The target was a 2OG-Fe(II) oxygenase superfamily protein from Rhodobacterales.

Target sequence: MGKPALHAMDDPLARVNVMEYRRGEALNWHFDRSEFTTTILLQAPEAGGLFEYRRDLRSPEDPNHEGVARLLRGEDPELRRIRLEPGALNIFRGRDTAHRVTPVEGDRPRLVAVFSYFDRPGVRMTPDEQRGFYGRAA

Starting antibody Fv, with heavy (HC) and light (LC) chains each numbered sequentially: VH: EVQLVESGGGLVQPGGSLRLSCAASGYGYNILQINWVRQAPGKGLEWVGWINAGLDFITYAADFKRRFTFSLDTSKSTAYLQMNSLRAEDTAVYYCAKVEQNMTTNSLSMDVWGQGTLVTVSS VL: DIQLTQSPSSLSASVGDRVTITCSASQDIKKHLNWYQQKPGKAPKVLIYFADKLQSGVPSRFSGSGSGTDFTLTISSLQPEDFATYYCQQSYDFPWTFGQGTKVEIK

Structure prediction before any mutation:
């Protein structure tokens, strides 16, 4: 592969987003656009809001559509689930790791700081990607 | 409340092209996943395919792979269906439908549908 | 591809009747079957997901059952507003497929 180094995004606001999940809110299965993602849990919910992931579900050579179908049915044997504690640092290969956040239960929001890094020099976010990482419209 | 609005239908000659739009609102910051489903006059429902931006996942029913292309503009919360080399048998109402991922059951359904847009392929 | 076969293709029933519609899959799809209602000129609406779970806002006279290859939609007491076509649909594997539909007419 021609990707020897990690690169931070050039936009100062694109390095950190704080995401809030209120009662019943979740995030569906996805891959990140950046190769690596770092999170810090700032506040745990009363229940739910778990980080679920499956490492190496795809690669540049194999999108693994059959594996994605199994994951969506809850039939992947390598699926992991973590209840993170406040202050926990979580680092994962977001481009190749399918991940989601389960619905938050109770009245205390889940708060998480998300840091995203690209694995190629000069990668620029589109305007839509910037809005997604900034947590604001505009 | 999640809403979907299709547009871009109309009359087109055989061999022609048409692009349908599915504008989504009310779904928040979650990941947009859209099925396209069509229904020929007097006929049943036919699944055309699925686009999921979060999983970088696009799949088509076999009959559509070479003539239809899905895309998504997440900045506008809009999915597109590009139809090329249209035939009379493509005459149908085209629906977009939001895919719901139920995390308790690990199951998928189409919980919100647009009103449909009519495509008529005729000389 | 997973074929879904509905039975009957159509039926007529009176208000208050118990109505049963079946859907048979060509292979084991566990509980990954949904039921939709479509009224003339309208978009489909999900009634039942995951074989037997009632969608929010759907009247409790609708219920689903089954797993594997054989599934049933039941309307316990048919109402005039239940005149529609009903479709089963599997989300077990791609391509997703629909049954051919069952038209319910009120006498």
């Amino acid at each position: 592969m021609g990707k020897p180094a990690l690169h931070a995004m050039d936009d100062p606001l694109a390095r950190v987003n704080v995401m809030e999940y209120r009662r019943g809110e979740a995030l569906n299965w996805h891959f990140d656009r950046s190769e690596f993602t770092t999170t810090i849990l700032l506040q745990a919910p009363e229940a739910g809001g778990l980080f679920e992931y499956r490492r190496d579900l795809r690669s540049p050579e194999d999108p693994n559509h059959e594996g994605v179908a199994r994951l969506l049915r809850g039939e992947d044997p390598e699926l992991r689930r973590i209840r993170l504690e406040p202050g926990a640092l979580n680092i994962f290969r977001g481009r190749d790791t399918a991940h989601r956040v389960t619905p938050v239960e109770g009245d205390r929001p889940r708060l998480v700081a998300v840091f995203s890094y690209f694995d190629r020099p000069g990668v620029r976010m589109t305007p839509d990607e910037q809005r997604g990482f900034y947590g604001r419209a505009a | 409340e999640v809403q979907l609005v299709e547009s871009g239908g109309g009359l087109v000659q055989p061999g022609g092209s048409l692009r349908l739009s599915c504008a989504a609102s009310g779904y928040g910051y979650n990941i947009l996943q859209i099925n396209w489903v069509r229904q020929a006059p007097g006929k049943g429902l036919e699944w055309v395919g699925w686009i999921n931006a979060g999983l970088d996942f696009i799949t088509y029913a076999a009959d559509f792979k070479r003539r239809f292309t899905f895309s998504l503009d997440t900045s506008k919360s809009t999915a597109y269906l590009q139809m090329n080399s249209l035939r009379a048998e493509d005459t149908a109402v085209y629906y977009c439908a939001k895919v719901e991922q139920n995390m308790t059951t690990n199951s998928l359904s189409m919980d919100v549908w647009g009103q449909g847009t009519l495509v008529t392929v005729s000389s | 591809d997973i074929q879904l076969t509905q039975s009957p293709s159509s039926l007529s029933a009176s208000v208050g009747d118990r109505v049963t519609i079946t859907c048979s899959a060509s292979q084991d799809i566990k509980k990954h079957l949904n039921w939709y209602q479509q009224k003339p000129g309208k978009a489909p609406k999900v009634l039942i997901y995951f074989a037997d779970k009632l969608q929010s806002g759907v009247p409790s006279r609708f219920s689903g059952s089954g797993s594997g290859t054989d599934f049933t939609l039941t309307i316990s007491s048919l109402q005039p507003e239940d005149f529609a076509t009903y479709y089963c649909q599997q989300s077990y594997d791609f391509p997703w497929t629909f049954g051919q539909g069952t038209k319910v007419e009120i006498k």

Every structure and every effect on binding described here came from computation, not from experiment.

The first mutant changed LC Asp93 to Glu in CDR-L3, and computed binding stayed about the same. The aspartate had only grazed target Ala69 and Arg73, and the longer glutamate, with the same charge, found no stable partner. The starting design remained the parent.

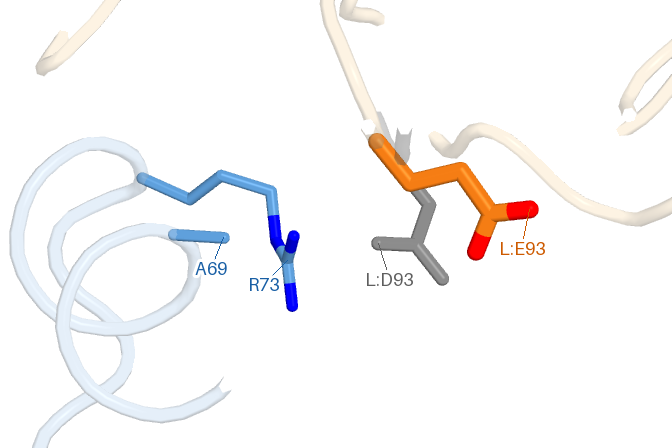
LC Asp93 to Glu, with the old side chain in gray, the new one in orange, and target Ala69 and Arg73 in blue. The close-ups each come from a single predicted structure, whose polar contacts are dashed; the text counts only contacts that most of the models share.

Two CDR-H2 mutations, HC Asn52 to Tyr and HC Gly54 to Asp, gave higher predicted affinity. Asn52 had made no lasting contact, whereas the tyrosine lay against target Trp29 and hydrogen-bonded to its backbone. HC Asp54 kept the glycine's backbone hydrogen bond to target Phe31 and added packing against His30 in the same loop. These gains apparently outweighed the contacts that CDR-H1 lost with this loop, though neither mutation was tested alone. Both were carried forward.

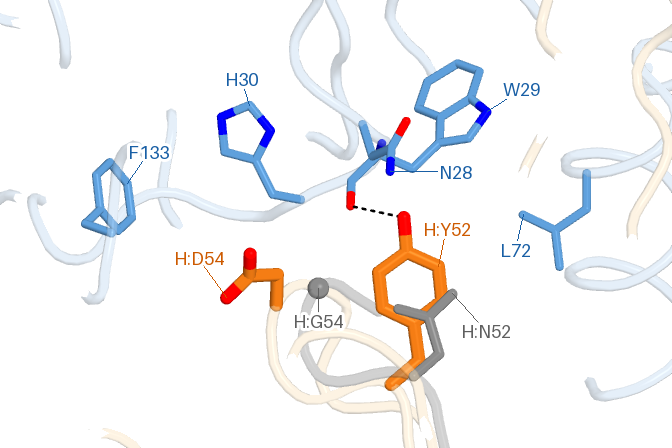
HC Asn52 to Tyr and HC Gly54 to Asp, with target Asn28, Trp29, His30, Leu72 and Phe133.

With HC Leu108 to Tyr in CDR-H3, computed binding went up. The leucine had rested against Leu72 on a target helix. Tyrosine preserved that contact and also hydrogen-bonded to the Leu72 backbone, while HC Tyr52 and Leu55 closed in on the same residue. Pairing a nonpolar ring with a hydroxyl probably suited this spot, even though HC Asn106 lost its hydrogen bond to target Arg100. This mutant became the parent.

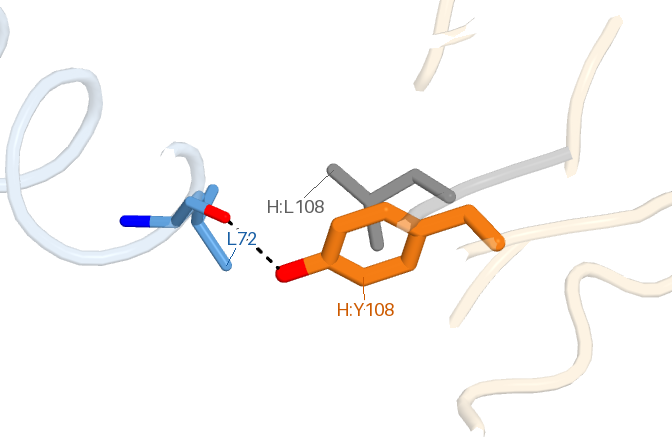
HC Leu108 to Tyr beside target Leu72.

Combining HC Leu55 to Tyr in CDR-H2 with HC Asn106 to Tyr in CDR-H3 made the antibody less likely to bind, by the model. Leu55 had nestled among target Trp29, His30, Phe31, Val68 and Leu72, bridging loop and helix. The pose shifted, and its replacement lay against target Asp32 and Arg33 instead. HC Tyr106 traded a hydrogen bond to the target Arg73 backbone for one to Arg100 and broader packing. Losing the leucine's hydrophobic fit seemed the likelier cause, and neither mutation was kept.

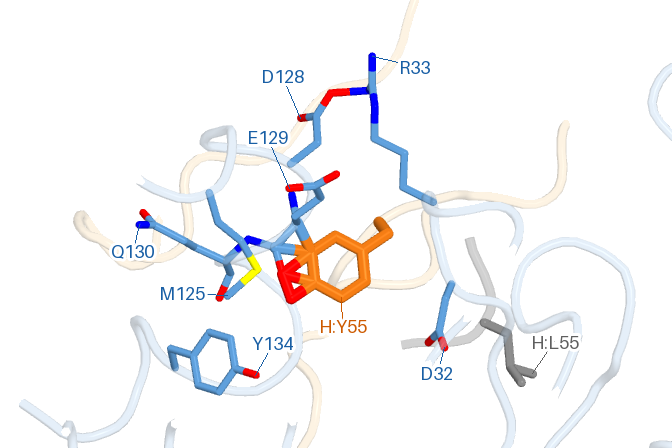
HC Leu55 to Tyr, with the old binder laid onto the new pose, near target residues including Asp32 and Arg33.

Changing HC Tyr29 to Gln in CDR-H1 left predicted affinity essentially unchanged. The tyrosine had just brushed target Gly135, and the glutamine leaned on target Lys3. Neither contact appeared to count for much, and the parent was retained.

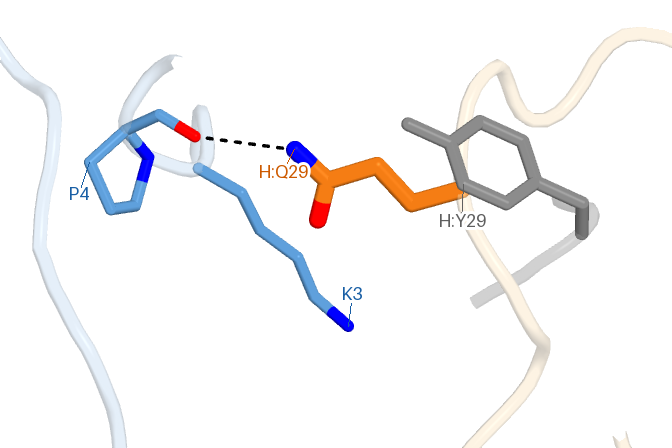
HC Tyr29 to Gln near target Lys3 and Pro4, with the old binder laid onto the new pose.

The next mutant carried HC Phe57 to Leu in CDR-H2 and LC Phe94 to Tyr in CDR-L3, and computed binding went down sharply. Phe57 had covered Val68, Ala69 and Leu72 on the target helix, but the leucine reached only His65. LC position 94 touched target Ala69 with either ring. This suggested that the helix needed the broad aromatic face at HC position 57, although a cost from the added LC hydroxyl could not be excluded. Both mutations were dropped.

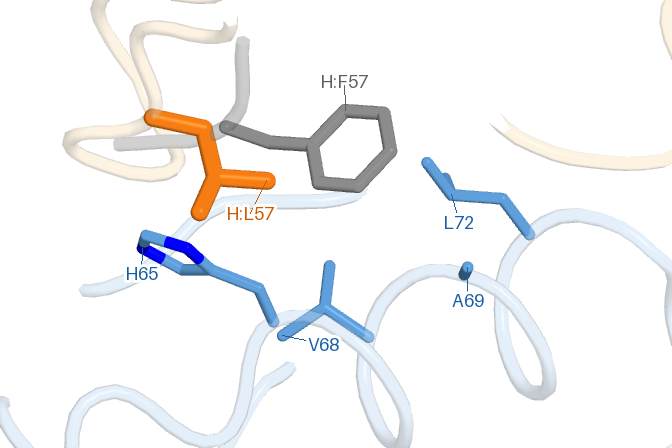
HC Phe57 to Leu, with target His65, Val68, Ala69 and Leu72.

For HC Phe57 to His together with HC Glu100 to Met in CDR-H3, predicted affinity was much lower. The histidine gave up the helix for a glancing contact with target Arg58, and the methionine lost the glutamate's hydrogen bond to the target Met1 backbone. The pose shifted, and HC Tyr52 and Leu55 came away from target Leu72. A smaller, more polar ring plausibly suited the hydrophobic patch poorly, but either mutation could have contributed. The parent stayed.

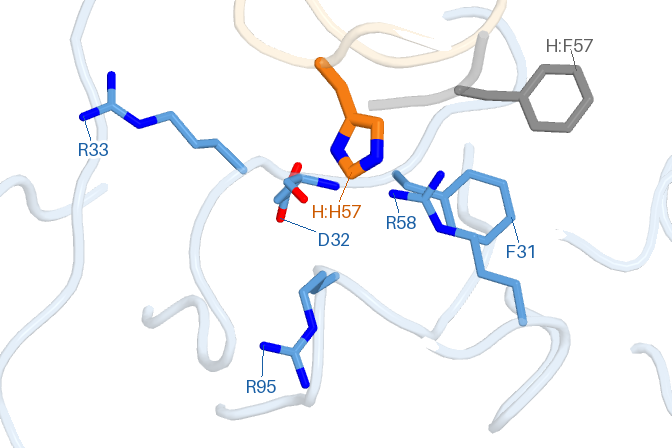
HC Phe57 to His, with the old binder laid onto the new pose, near target Phe31, Asp32, Arg33, Arg58 and Arg95.

A mutant with HC Tyr29 to Lys was about as likely to bind as the parent, by the model. The faint contact with target Gly135 disappeared, and the lysine formed no lasting one of its own. HC Gln101 and Met103 also lost contacts with target Asn28 and Met1, respectively, at no evident cost. The lysine was not adopted.

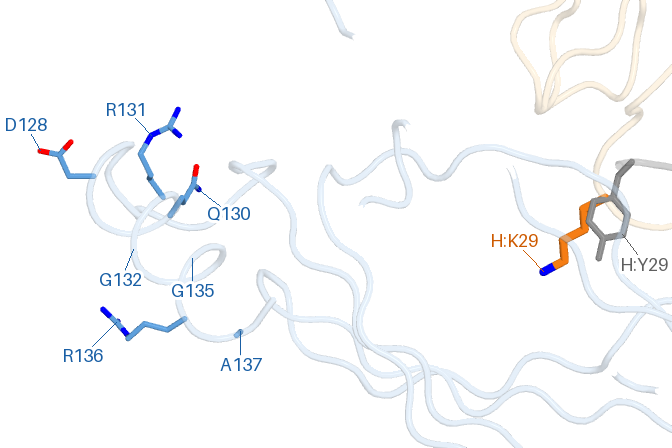
HC Tyr29 to Lys, with target residues including Asp128, Arg131, Gly132 and Gly135.

Within CDR-H1, HC Tyr29 to Phe and HC Leu32 to Asp together lowered predicted affinity. Tyr29 had skimmed target Gly135, and Leu32 had skimmed target Lys3 and Gly132, while neither replacement held a contact. Such small losses did not explain the result. Since position 29 had tolerated glutamine and lysine, the new charge at position 32 may have unsettled the antibody loop. The pair was discarded.

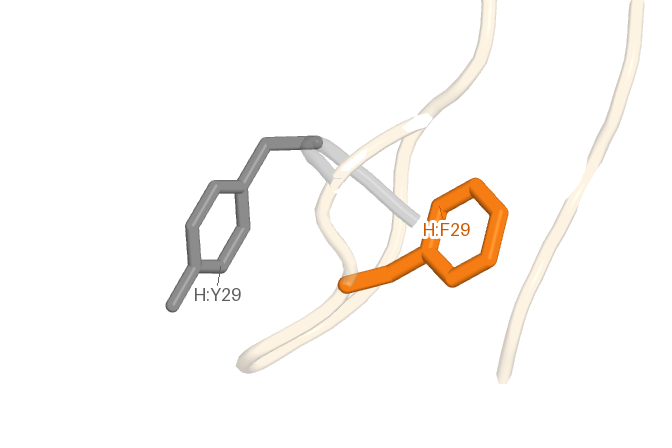
HC Tyr29 to Phe, with the old binder laid onto the new pose and no target residue close enough to draw.

When HC Tyr29 to Phe was paired with HC Tyr52 to Trp, computed binding fell steeply. Phe29 again made no stable contact. The tryptophan still lay against target Trp29 and Leu72 and also reached Asn28, but it lacked the tyrosine's hydrogen bond to the Trp29 backbone. Nearby, HC Leu55 lost its hold on target Val68 and Leu72. The bulkier ring probably disturbed a close fit, though its effect was not isolated. Neither mutation went forward.

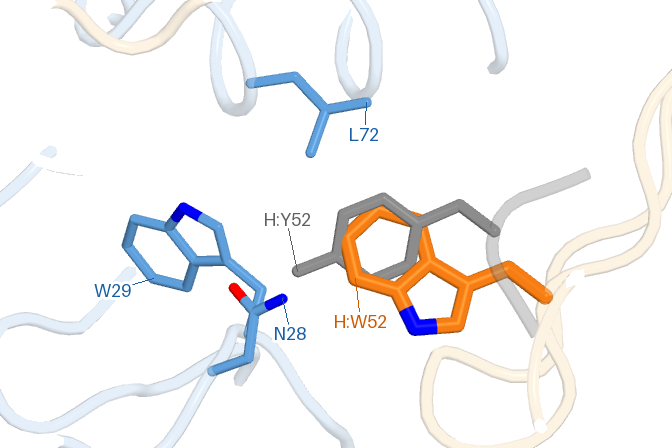
HC Tyr52 to Trp, with target Asn28, Trp29 and Leu72.

HC Asp54 to Leu in CDR-H2, with HC Met103 to Phe in CDR-H3, made little difference to predicted affinity. The leucine retained both the packing against target His30 and the backbone hydrogen bond to Phe31, and it also touched Phe133. The phenylalanine covered the methionine's patch of target Met1, Ala26, Asn28, Arg100 and Pro103, and added Thr102. The extra contacts brought no clear benefit, so the parent was kept.

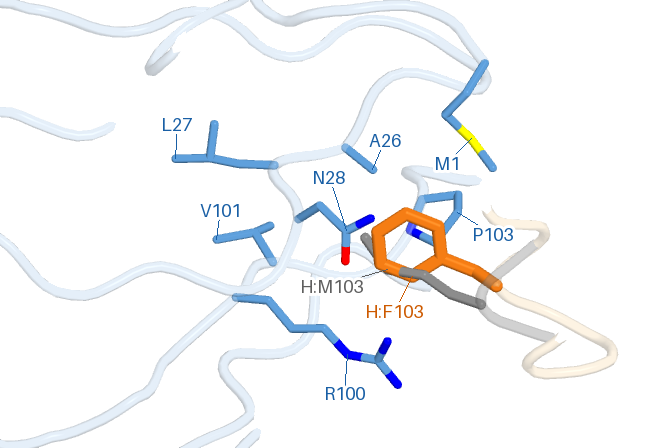
HC Met103 to Phe among target residues including Met1, Ala26, Asn28, Arg100 and Pro103.

The adjacent CDR-H2 mutations HC Phe57 to Trp and HC Ile58 to Gln made the antibody more likely to bind, by the model. Tryptophan kept the phenylalanine's contacts with target Val68, Ala69 and Leu72 and extended to His65, hydrogen-bonding with both its side chain and its backbone. Ile58 had had no regular partner, whereas Gln58 bonded to target His65 through its own backbone. The indole, a wide nonpolar surface with a hydrogen-bond donor, seemed well matched to this helix, but the gain belonged to the pair. Both entered the parent.

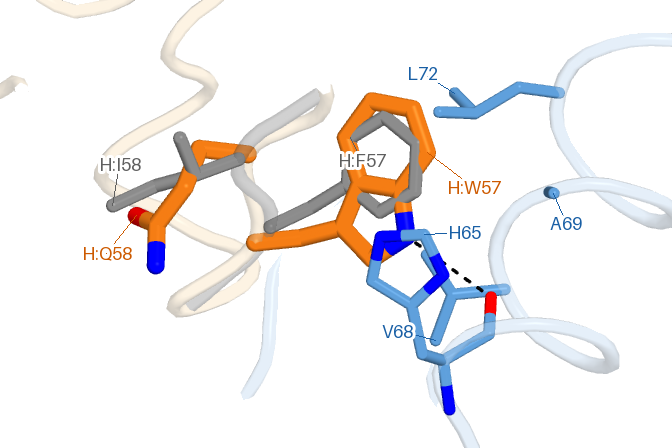
HC Phe57 to Trp and HC Ile58 to Gln, with target His65, Val68, Ala69 and Leu72.

With HC Tyr52 to Asn and LC Phe94 to Ser, predicted affinity was far lower. In the parent, Tyr52 had linked target Trp29 and Leu72, and Phe94 had lain against target Ala69 and Arg73. The mutant could not be placed reliably on the target, so its contacts could not be read. Replacing both rings with small polar groups presumably removed important packing, in unknown shares. The parent kept both aromatic residues.

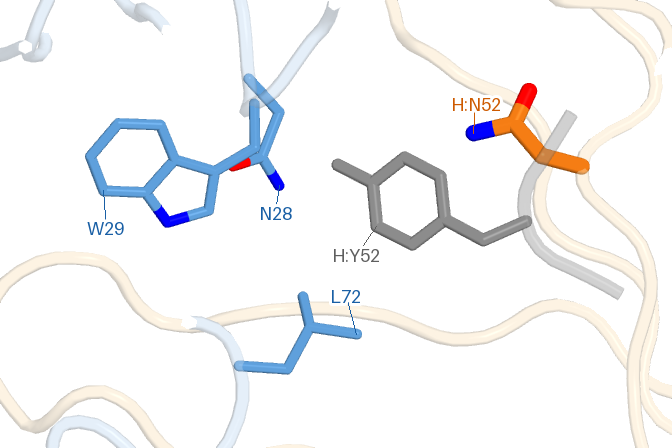
HC Tyr52 to Asn, with the mutant laid onto the parent's pose, near target Asn28, Trp29 and Leu72.

After HC Gly28 to Leu in CDR-H1, computed binding held roughly level. Glycine and leucine alike only grazed target Gly135, so the added side chain apparently found nothing to fill. It was not carried forward.

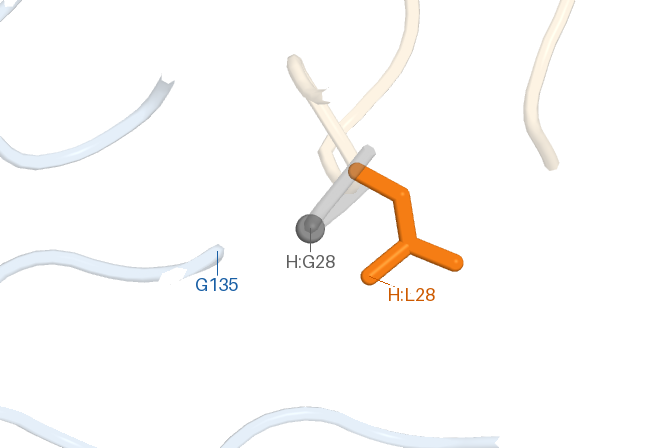
HC Gly28 to Leu beside target Gly135.

Pairing HC Gly28 to Ser with HC Asp54 to Thr gave a predicted affinity close to the parent's. Ser28 exchanged a light touch on target Gly135 for one on Arg131. Thr54 preserved the contacts with target His30 and Phe31 and added a hydrogen bond to the Trp29 backbone, while HC Tyr52 gained one to target Asn28. New hydrogen bonds may do little more than replace those made with water, which could explain the flat result. The parent was unchanged.

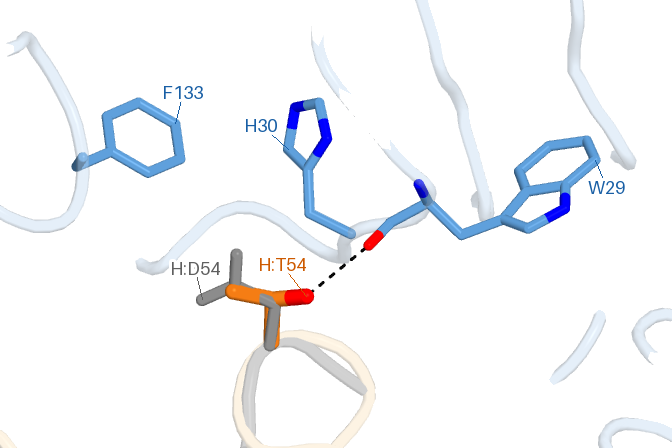
HC Asp54 to Thr, with target Trp29, His30 and Phe133.

The best design therefore carried five HC mutations: Asn52 to Tyr, Gly54 to Asp, Phe57 to Trp, Ile58 to Gln and Leu108 to Tyr. Its predicted affinity was far higher than that of the starting antibody, and its interface was modelled with confidence.

Final sequence: VH: EVQLVESGGGLVQPGGSLRLSCAASGYGYNILQINWVRQAPGKGLEWVGWIYADLDWQTYAADFKRRFTFSLDTSKSTAYLQMNSLRAEDTAVYYCAKVEQNMTTNSYSMDVWGQGTLVTVSS VL: DIQLTQSPSSLSASVGDRVTITCSASQDIKKHLNWYQQKPGKAPKVLIYFADKLQSGVPSRFSGSGSGTDFTLTISSLQPEDFATYYCQQSYDFPWTFGQGTKVEIK

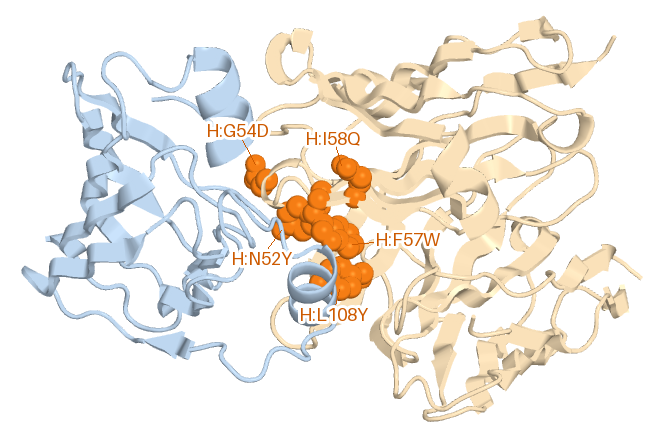
The whole final complex, with the target in pale blue, the antibody in pale orange, and side chains that differ from the start as orange spheres.

The predictions favored a binder that gripped both the target helix from His65 to Arg73 and the target loop from Asn28 to Phe31, mainly through CDR-H2. They preferred aromatic side chains that could pack and also hydrogen-bond to target backbone: tyrosine at HC 52 and 108, and tryptophan at HC 57, accompanied by glutamine at HC 58. Of these, only Tyr108 was tested alone. A compact hydrophobic leucine at HC 55 bridged the two surfaces, while HC Trp50 and LC Phe94 added packing on the helix. HC Asp56 and LC Asp93 formed salt bridges with target Arg58 and Arg73, respectively.

The model was more permissive at HC 54, whose backbone bond survived every side chain tried, and it tolerated substitutions at HC 28, 29 and 103. The changes it disfavored, each seen only alongside a second mutation, were leucine or histidine at HC 57, tryptophan or asparagine at HC 52, tyrosine at HC 55 and aspartate at HC 32, with further caution about replacing LC Phe94, HC Glu100 or HC Asn106. Above all, the predictions favored keeping the close hydrophobic fit around target Val68 and Leu72 intact.